# Side-chain swaps in a nanobody against a putative pterin-4-alpha-carbinolamine dehydratase

Target, from Pseudomonadota: MIHKLTSEERATQIAALHGWQAATGRDAIQRQFKFADFNEAFGFMTRVAIKAQEMDHHPEWFNVYDKVEITLSTHEANGVTERDIRLAAFIDSITA

Starting nanobody, numbered sequentially along the chain: EVQLVESGGGLVQAGGSLRLSCVASGISIAHRTLAWYRQPPGNERDWVATIVRTHTRYADSVKGRFTVSRDNAKNTLYLQMNSLEPEDTATYYCWDVNNGIWGQGTLVTVSS

Predicted starting complex, target first:
């Protein structure tokens, strides 16, 4: 079954990630992105969407023009799990 | 089956150098977020370095002394450790963040 990370496990594991932070007031991780324009932002979101569907694990996200904010948490665990860390690592791999 | 196997640890005097290797099997490392962690005796596992694509990041305690790199042809992640200090004594682990897979670790002991 899916294991919710403890606060220590979460802090330790997000240290390896690029720009992800614990969300204030929730068991979730967040990162903000800024792109050159909407086409780049939407293209990025499209690549994330394809991976998310492959994993059957989808982000909470918000987009205004060239900005994207992504929040990752596992609804059924009420917190951050390894699924969230894995999707974050994929996102890092396409934005570095 | 995905496996990561660390090697290259050992006993080294302060000021010395050591290169750790992490050989992957069952996956290609080419597009992975890969990290090194270390666990000092009696302590928790600490982040050391990450490589994603061509970007590298380092913990403040190792910046300028350690270099992470990878060789995609050999499917191997490296950690070059220079100017070693006794505080660097730990078991070092590699971690494939994308798959949540850890290696078994390799012990580095830095003596005075």
């Amino acid at each position: 079954m899916i294991h919710k990370l403890t606060s220590e496990e979460r802090a330790t594991q997000i240290a390896a990630l690029h720009g992800w932070q614990a969300a204030t007031g929730r068991d979730a991780i967040q990162r903000q992105f800024k792109f050159a324009d909407f086409n780049e932002a939407f293209g990025f979101m499209t690549r994330v969407a394809i991976k998310a569907q492959e994993m059957d694990h989808h982000p909470e996200w918000f987009n205004v023009y060239d900005k994207v904010e992504i929040t990752l948490s596992t609804h059924e665990a009420n917190g951050v799990t390894e699924r969230d860390i894995r999707l974050a690592a994929f996102i890092d791999s396409i934005t570095a | 089956e995905v496996q990561l196997v660390e090697s290259g640890g050992g006993l080294v005097q302060a000021g010395g150098s050591l290169r750790l290797s992490c050989v992957a099997s069952g996956i290609s490392i080419a597009h992975r977020t890969l990290a090194w962690y270390r666990q000092p005796p009696g302590n928790e596992r600490d982040w050391v370095a990450t490589i994603v694509r061509t970007h590298t990041r380092y913990a403040d305690s190792v910046k300028g002394r350690f270099t992470v790199s990878r060789d995609n042809a050999k499917n191997t992640l490296y950690l070059q450790m220079n100017s070693l200090e006794p505080e660097d004594t730990a078991t070092y682990y590699c971690w494939d963040v994308n798959n949540g897979i850890w290696g078994q670790g390799t012990l580095v002991t830095v003596s005075s």

All structures here are computed, so every effect on binding is a prediction rather than a measurement.

## Threonine 33 to valine, asparagine 98 to threonine

Q: The binder's Thr33 (CDR1) hydrogen-bonds to the backbone of target Ala89. Its Asn98 (CDR3) bonds through its own backbone to target Arg86, and both rest against Ala89. Are these swaps predicted to help or harm binding?

A: They help, and this mutant becomes the parent sequence, the best so far and the basis for further swaps. Val33 gives up the hydrogen bond but lies against target Ala89 and Ser93. Thr98 keeps the Arg86 bond and leaves Ala89, while binder Trp95 leaves target Ala16. Nonpolar valine may suit this helix surface, though neither swap can be credited alone.

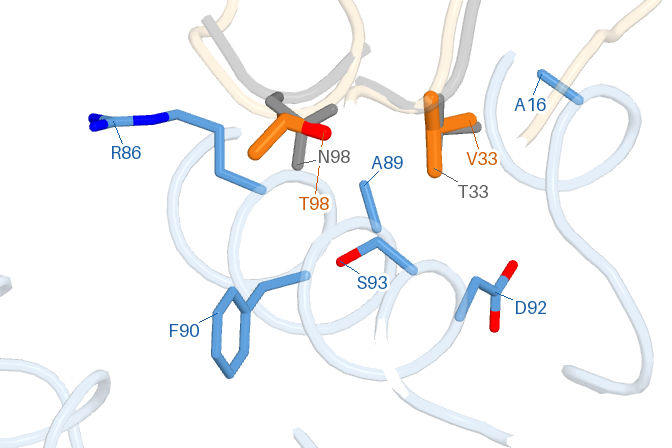
Threonine 33 to valine and asparagine 98 to threonine near target Arg86, Ala89 and Ser93, with old side chains gray, new ones orange and target residues blue. These views use one predicted model apiece and draw its polar contacts as dashes; the text follows the consensus of the predictions, so the two can differ.

## Arginine 53 to lysine, arginine 57 to leucine

Q: In CDR2, Arg53 hydrogen-bonds to the backbone of target Ser93, and Arg57 to that of target Ala15, Ala16 and Leu17. Going by the prediction, would I regret ordering this mutant?

A: Probably; predicted binding gets far worse, and no reliable placement on the target emerges. Leucine's side chain cannot donate hydrogen bonds, a plausible cause, although Lys53 may contribute.

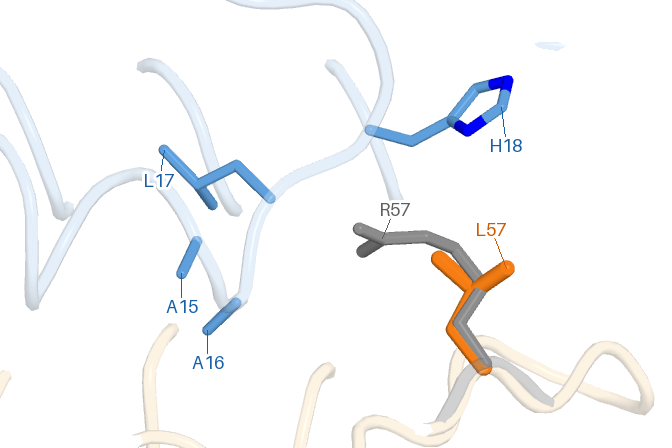
Arginine 57 to leucine, overlaid on the parent's pose beside target Ala15, Ala16, Leu17 and His18.

## Arginine 57 to lysine

Q: The binder's Arg57 bonds to the target backbone at Ala15, Ala16 and Leu17, where a helix ends. Is lysine likely to strengthen modeled binding?

A: No, it probably weakens it, so arginine stays. Lys57 reaches Ala15 and Leu17 but misses Ala16. Both residues are positive, but arginine's broad guanidinium group may span the backbone carbonyls better in this parent.

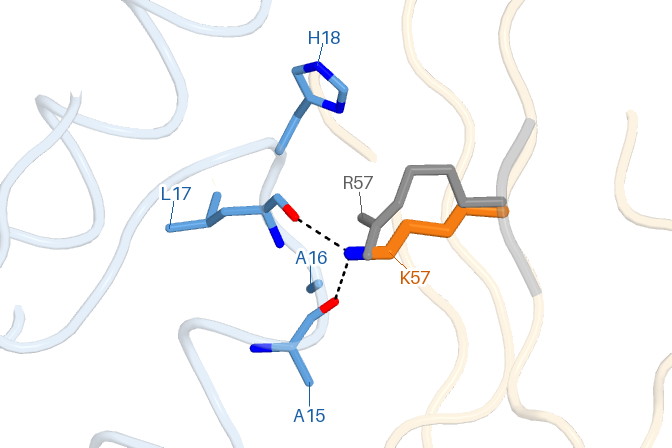
Arginine 57 to lysine beside target Ala15, Ala16, Leu17 and His18.

## Arginine 57 to isoleucine, tryptophan 95 to histidine

Q: The binder's Arg57 bonds to that same helix end, while Trp95 (CDR3) lies against target Gln13 and Ile85. Do these swaps do anything to predicted binding?

A: Yes, they weaken it greatly, leaving no trustworthy model of the complex. Isoleucine offers no side-chain hydrogen bonds, and histidine is smaller and more polar than tryptophan. Either loss could be responsible.

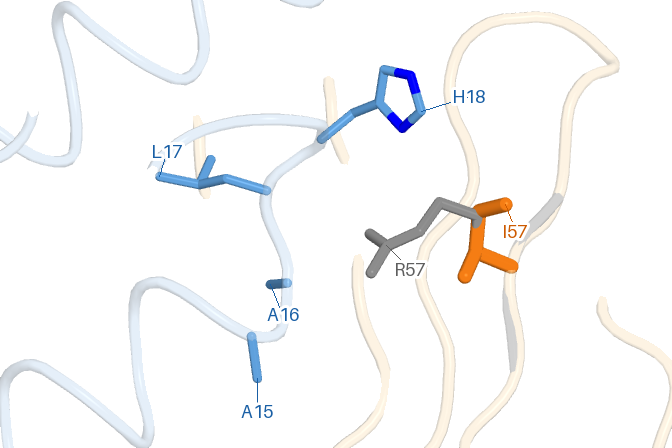
Arginine 57 to isoleucine, overlaid on the parent's pose near target Ala15, Ala16, Leu17 and His18.

## Valine 52 to aspartate, tryptophan 95 to tyrosine

Q: The binder's Val52 (CDR2) rests on target Ser93, and Trp95 on target Gln13 and Ile85. Plainly, is this pair expected to help or harm binding?

A: It harms it badly, and the parent stands. Asp52 sits near the target's Asp92, and Tyr95 finds no lasting contact. Binder Tyr37 loses target Thr12 and Ala16, while new contacts form with target His18, Phe90 and Asp92. Repulsion between the aspartates and the smaller ring may both unsettle the fit.

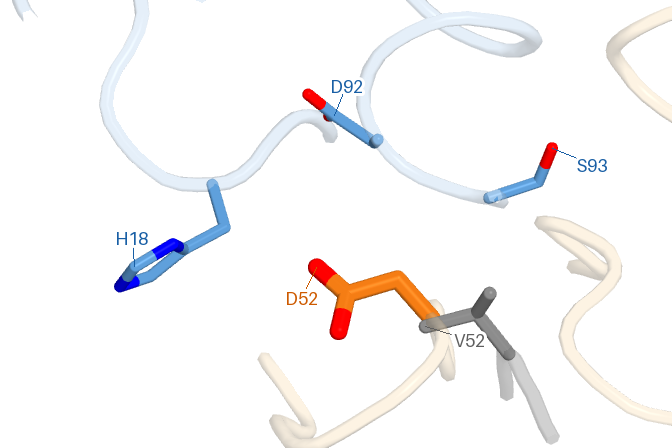
Valine 52 to aspartate near target His18, Asp92 and Ser93.

## Isoleucine 29 to leucine, glycine 100 to phenylalanine

Q: The binder's Ile29 (CDR1) has no persistent target contact, and Gly100 (CDR3) only grazes target Arg86. Is this a mutant I'd regret ordering, judging by modeled binding?

A: No, predicted binding improves, and both swaps enter the parent sequence. Phe100 nestles against target Gln13, Glu82, Ile85 and Arg86, and binder Arg53 picks up target Ala96. Leu29 stays out of contact. The ring plausibly covers surface that glycine leaves bare, though this mutant cannot separate the swaps.

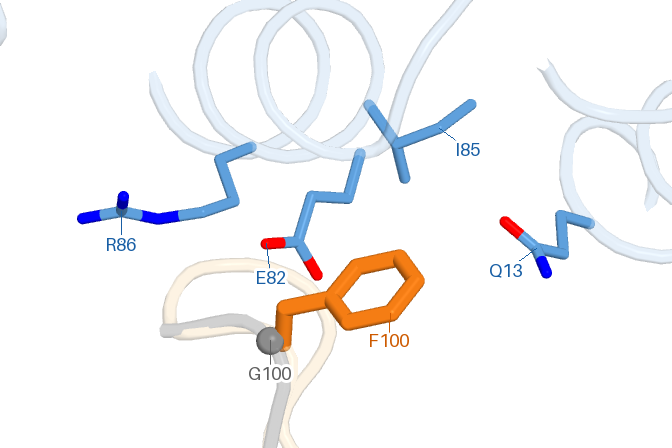
Glycine 100 to phenylalanine among target Gln13, Glu82, Ile85 and Arg86.

## Arginine 32 to aspartate

Q: The binder's Arg32 (CDR1) makes no lasting contact with the target. Is reversing its charge likely to strengthen computed binding?

A: Yes, likely, and Asp32 joins the parent sequence. It makes no lasting contact either, so the contacts do not explain the gain.

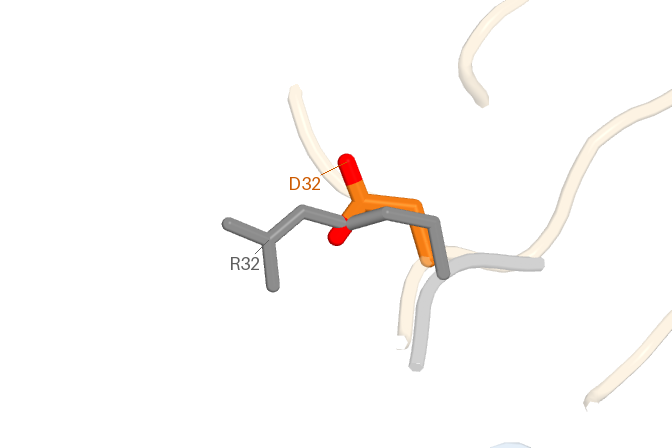
Arginine 32 to aspartate, with no target residue near enough to draw.

## Histidine 55 to phenylalanine, tryptophan 95 to aspartate

Q: The binder's His55 (CDR2) brushes target Ala96, and Trp95 covers target Gln13 and Ile85. Does this pair change predicted binding at all?

A: Yes, it weakens it severely and is dropped. Phe55 still just brushes Ala96, but Asp95 loses Ile85 and scarcely reaches Gln13. Binder Tyr37 also loses a hydrogen bond to Gln13's backbone. Replacing a broad ring with a small charged group is the likelier cause.

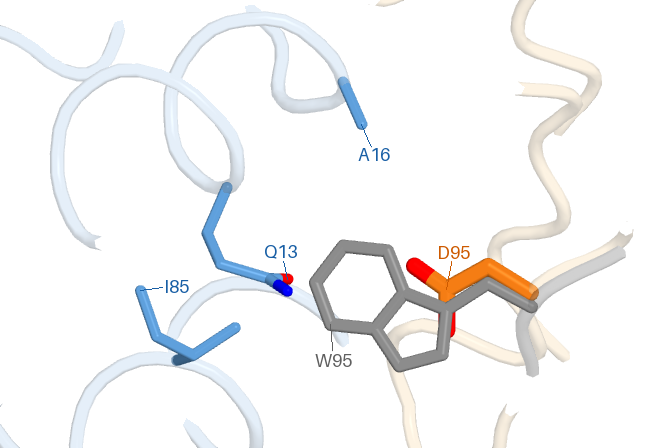
Tryptophan 95 to aspartate near target Gln13, Ala16 and Ile85.

## Threonine 50 to glutamine, threonine 98 to leucine

Q: The binder's Thr50 (CDR2) sits against target Ala16 and hydrogen-bonds to its backbone. Thr98 makes its backbone bond to target Arg86. Do the models say these swaps help or harm binding?

A: They harm it greatly, so both threonines stay. Gln50 keeps the bond but loses the close fit, and Leu98 keeps its bond while adding target Ala89 and Phe90. Binder Trp95 gains Ala16, but Tyr37 loses its bond to target Gln13. Either longer side chain may push the binder out of position.

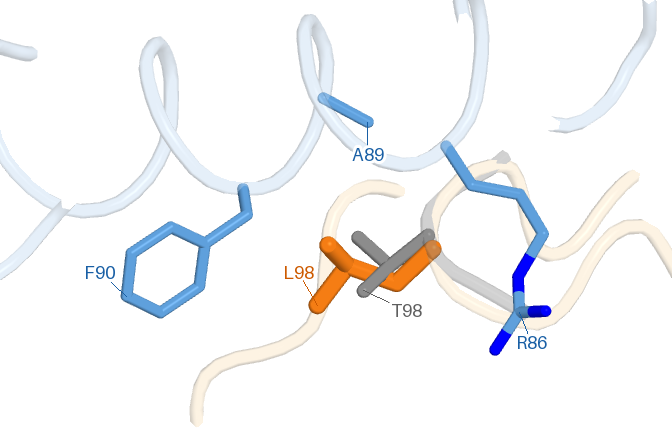
Threonine 98 to leucine near target Arg86, Ala89 and Phe90.

## Phenylalanine 100 to valine

Q: The binder's Phe100 lies against target Gln13, Glu82, Ile85 and Arg86. Would the predicted binding make me regret ordering valine?

A: Probably; it gets much worse, and Phe100 stays. Val100 keeps Glu82 and Arg86 but falls short of Gln13 and Ile85. This lone swap suggests that being nonpolar is not enough, and that the site needs the ring's reach across both target helices.

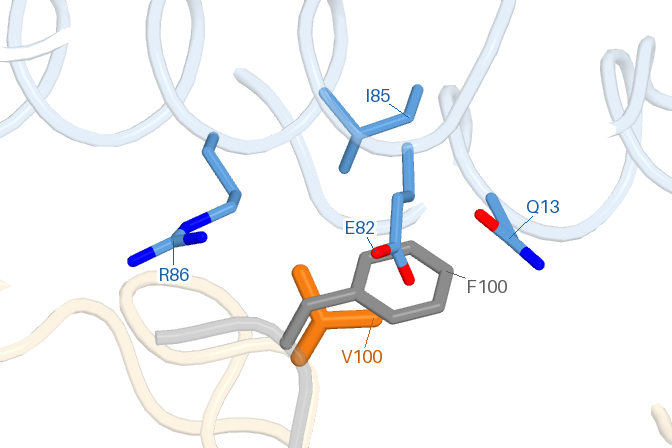
Phenylalanine 100 to valine among target Gln13, Glu82, Ile85 and Arg86.

## Alanine 35 to valine, threonine 98 to alanine

Q: The binder's Ala35 (CDR1) just grazes target Ala16, and Thr98's backbone bonds to target Arg86. Are these swaps likely to strengthen modeled binding?

A: No, they probably weaken it greatly, and neither is kept. Val35 presses on Ala16, Ala98 retains the bond, and binder Val97 gains target Ile85. These contacts do not explain the drop, though crowding at 35 or a looser CDR3 loop is possible.

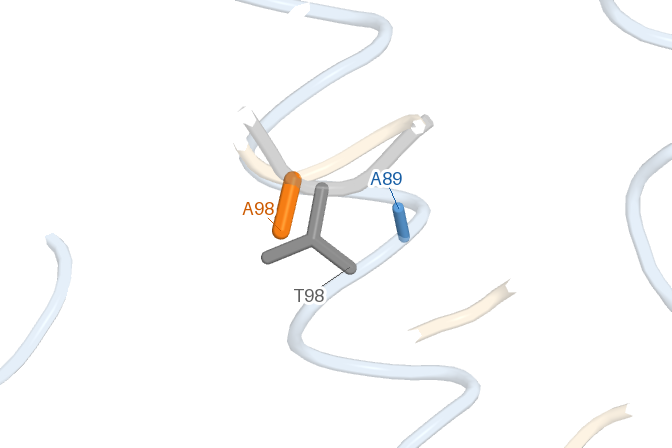
Threonine 98 to alanine near target Ala89.

## Histidine 31 to tyrosine, threonine 50 to glutamate

Q: The binder's His31 (CDR1) lightly touches target Ser93, and Thr50 both rests on and hydrogen-bonds to target Ala16. Is this pair expected to affect binding?

A: Yes, it weakens it sharply and is set aside. Tyr31 remains marginal. Glu50 touches Ala16 without the hydrogen bond, and binder Tyr37 loses its bond to target Gln13. Charged glutamate cannot donate to a backbone carbonyl and, like glutamine, may be too long here.

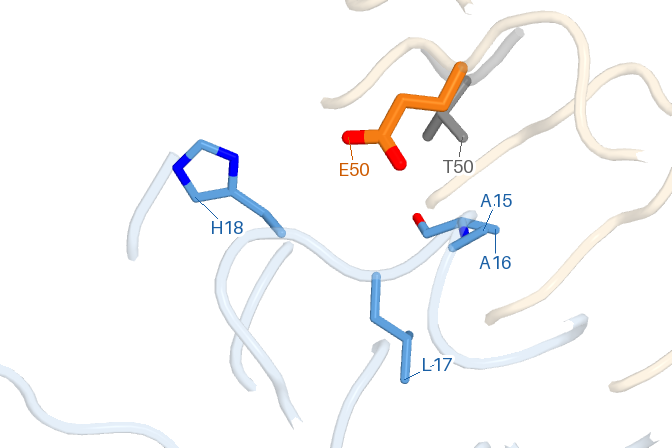
Threonine 50 to glutamate beside target Ala15, Ala16, Leu17 and His18.

## Valine 33 to isoleucine

Q: The binder's Val33 fits against target Ala89 and Ser93. Is one more carbon predicted to help or harm binding?

A: It harms it greatly, so valine stays. Ile33 adds target Asp92 and binder Trp95 gains target Ala16, but binder Val52 loses Ser93. The space probably holds a valine or threonine, with anything larger displacing its neighbor.

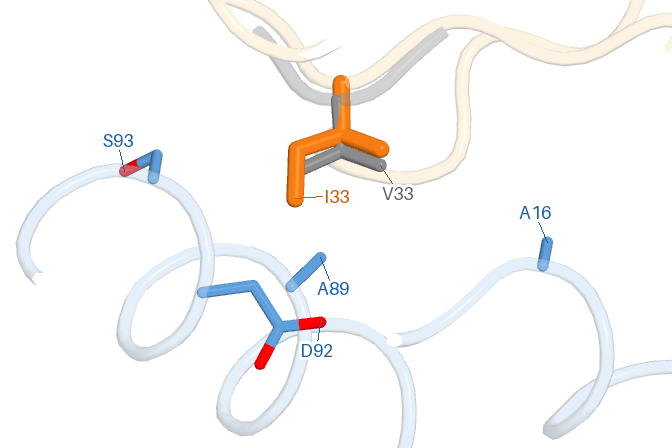
Valine 33 to isoleucine near target Ala16, Ala89, Asp92 and Ser93.

## Arginine 57 to lysine, with Leu29, Asp32 and Phe100 present

Q: In the current parent sequence, Arg57 still bonds to the backbone of target Ala15, Ala16 and Leu17. On predicted binding, would I regret ordering lysine now?

A: Not really; predicted binding is about unchanged, and Arg57 is retained. Lys57 again misses only Ala16, so its contacts do not explain why the earlier penalty disappears. The improved parent may tolerate the loss better.

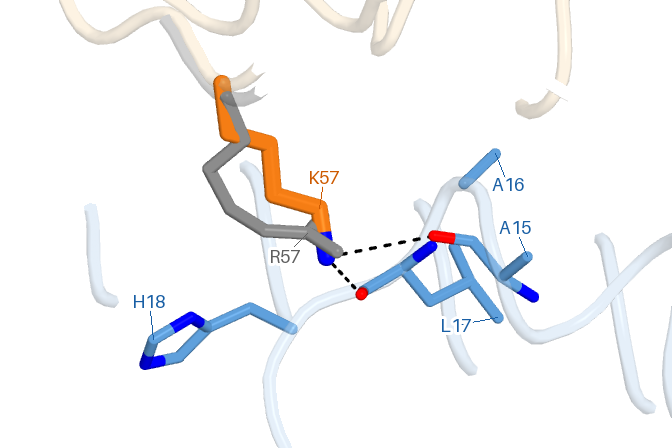
Arginine 57 to lysine beside target Ala15, Ala16, Leu17 and His18.

## Histidine 31 to asparagine

Q: The binder's His31 only skims target Ser93. Is asparagine likely to strengthen computed binding?

A: No, it is probably neutral, and His31 stays. Asn31 skims Ser93 too, suggesting that this edge position contributes little.

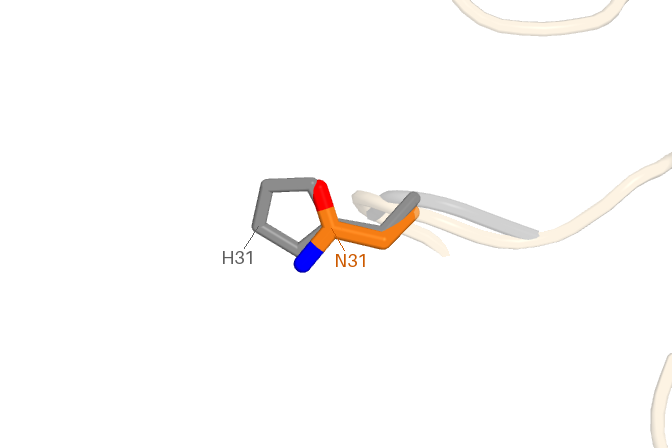
Histidine 31 to asparagine, with no target residue close enough to show.

## Asparagine 99 to leucine

Q: The binder's Asn99 (CDR3) makes glancing contact with target Arg86. Does leucine do anything to predicted binding?

A: Not really, it is neutral and is not adopted. Leu99 is just as distant, so it probably buries little of its nonpolar surface.

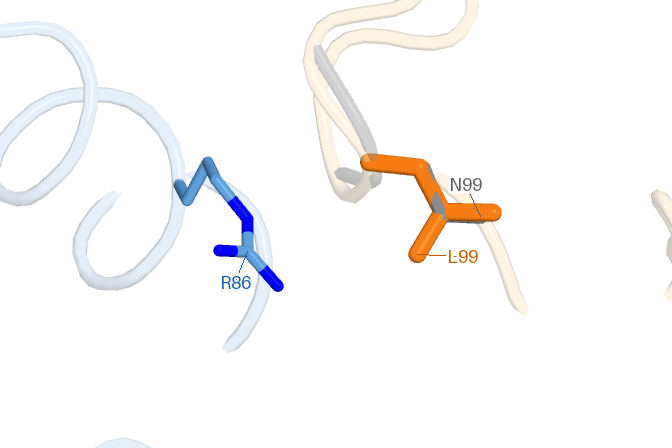
Asparagine 99 to leucine near target Arg86.

## What the target wants from a binder

The best design overall carries Leu29, Asp32, Val33, Thr98 and Phe100. It is predicted to bind far better than the start, with a confidently modeled interface.

Final nanobody: EVQLVESGGGLVQAGGSLRLSCVASGISLAHDVLAWYRQPPGNERDWVATIVRTHTRYADSVKGRFTVSRDNAKNTLYLQMNSLEPEDTATYYCWDVTNFIWGQGTLVTVSS

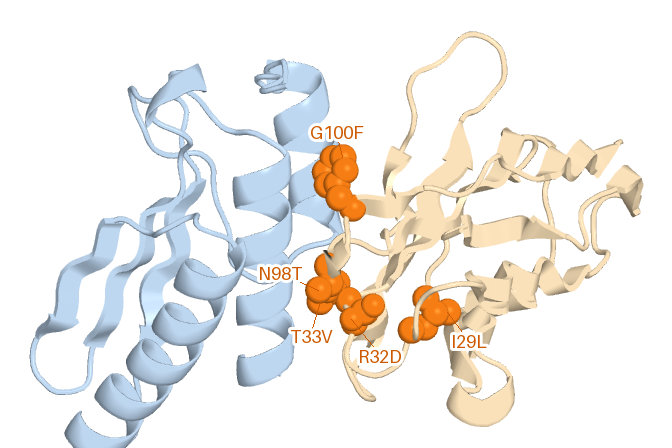
The whole final complex, with the target pale blue, the binder pale orange and side chains that differ from the start as orange spheres.

The predictions favor hydrogen-bond donors facing the target backbone from Thr12 to Leu17. The binder's Tyr37, short Thr50 and Arg57 supply them, while Trp47 lies over target Ala15 and Ala16. Lysine at 57 is at best neutral.

They also favor large aromatic rings across the two target helices: binder Trp95 on Gln13 and Ile85, and Phe100 on those residues plus Glu82 and Arg86. Along target Ala89, Ser93 and Ala96, they favor compact nonpolar side chains, namely binder Val33, Val52 and Val97. Binder Thr98 holds target Arg86 through its backbone, and Asp32 helps for reasons the contacts leave open.

The clearest predicted penalties come from shrinking binder Phe100 or enlarging Val33. Paired swaps also argue, less directly, against replacing Trp95, lengthening Thr50, putting a nonpolar residue at 57, or placing a negative charge at 52 near target Asp92. Extra contacts alone do not guarantee better predicted binding.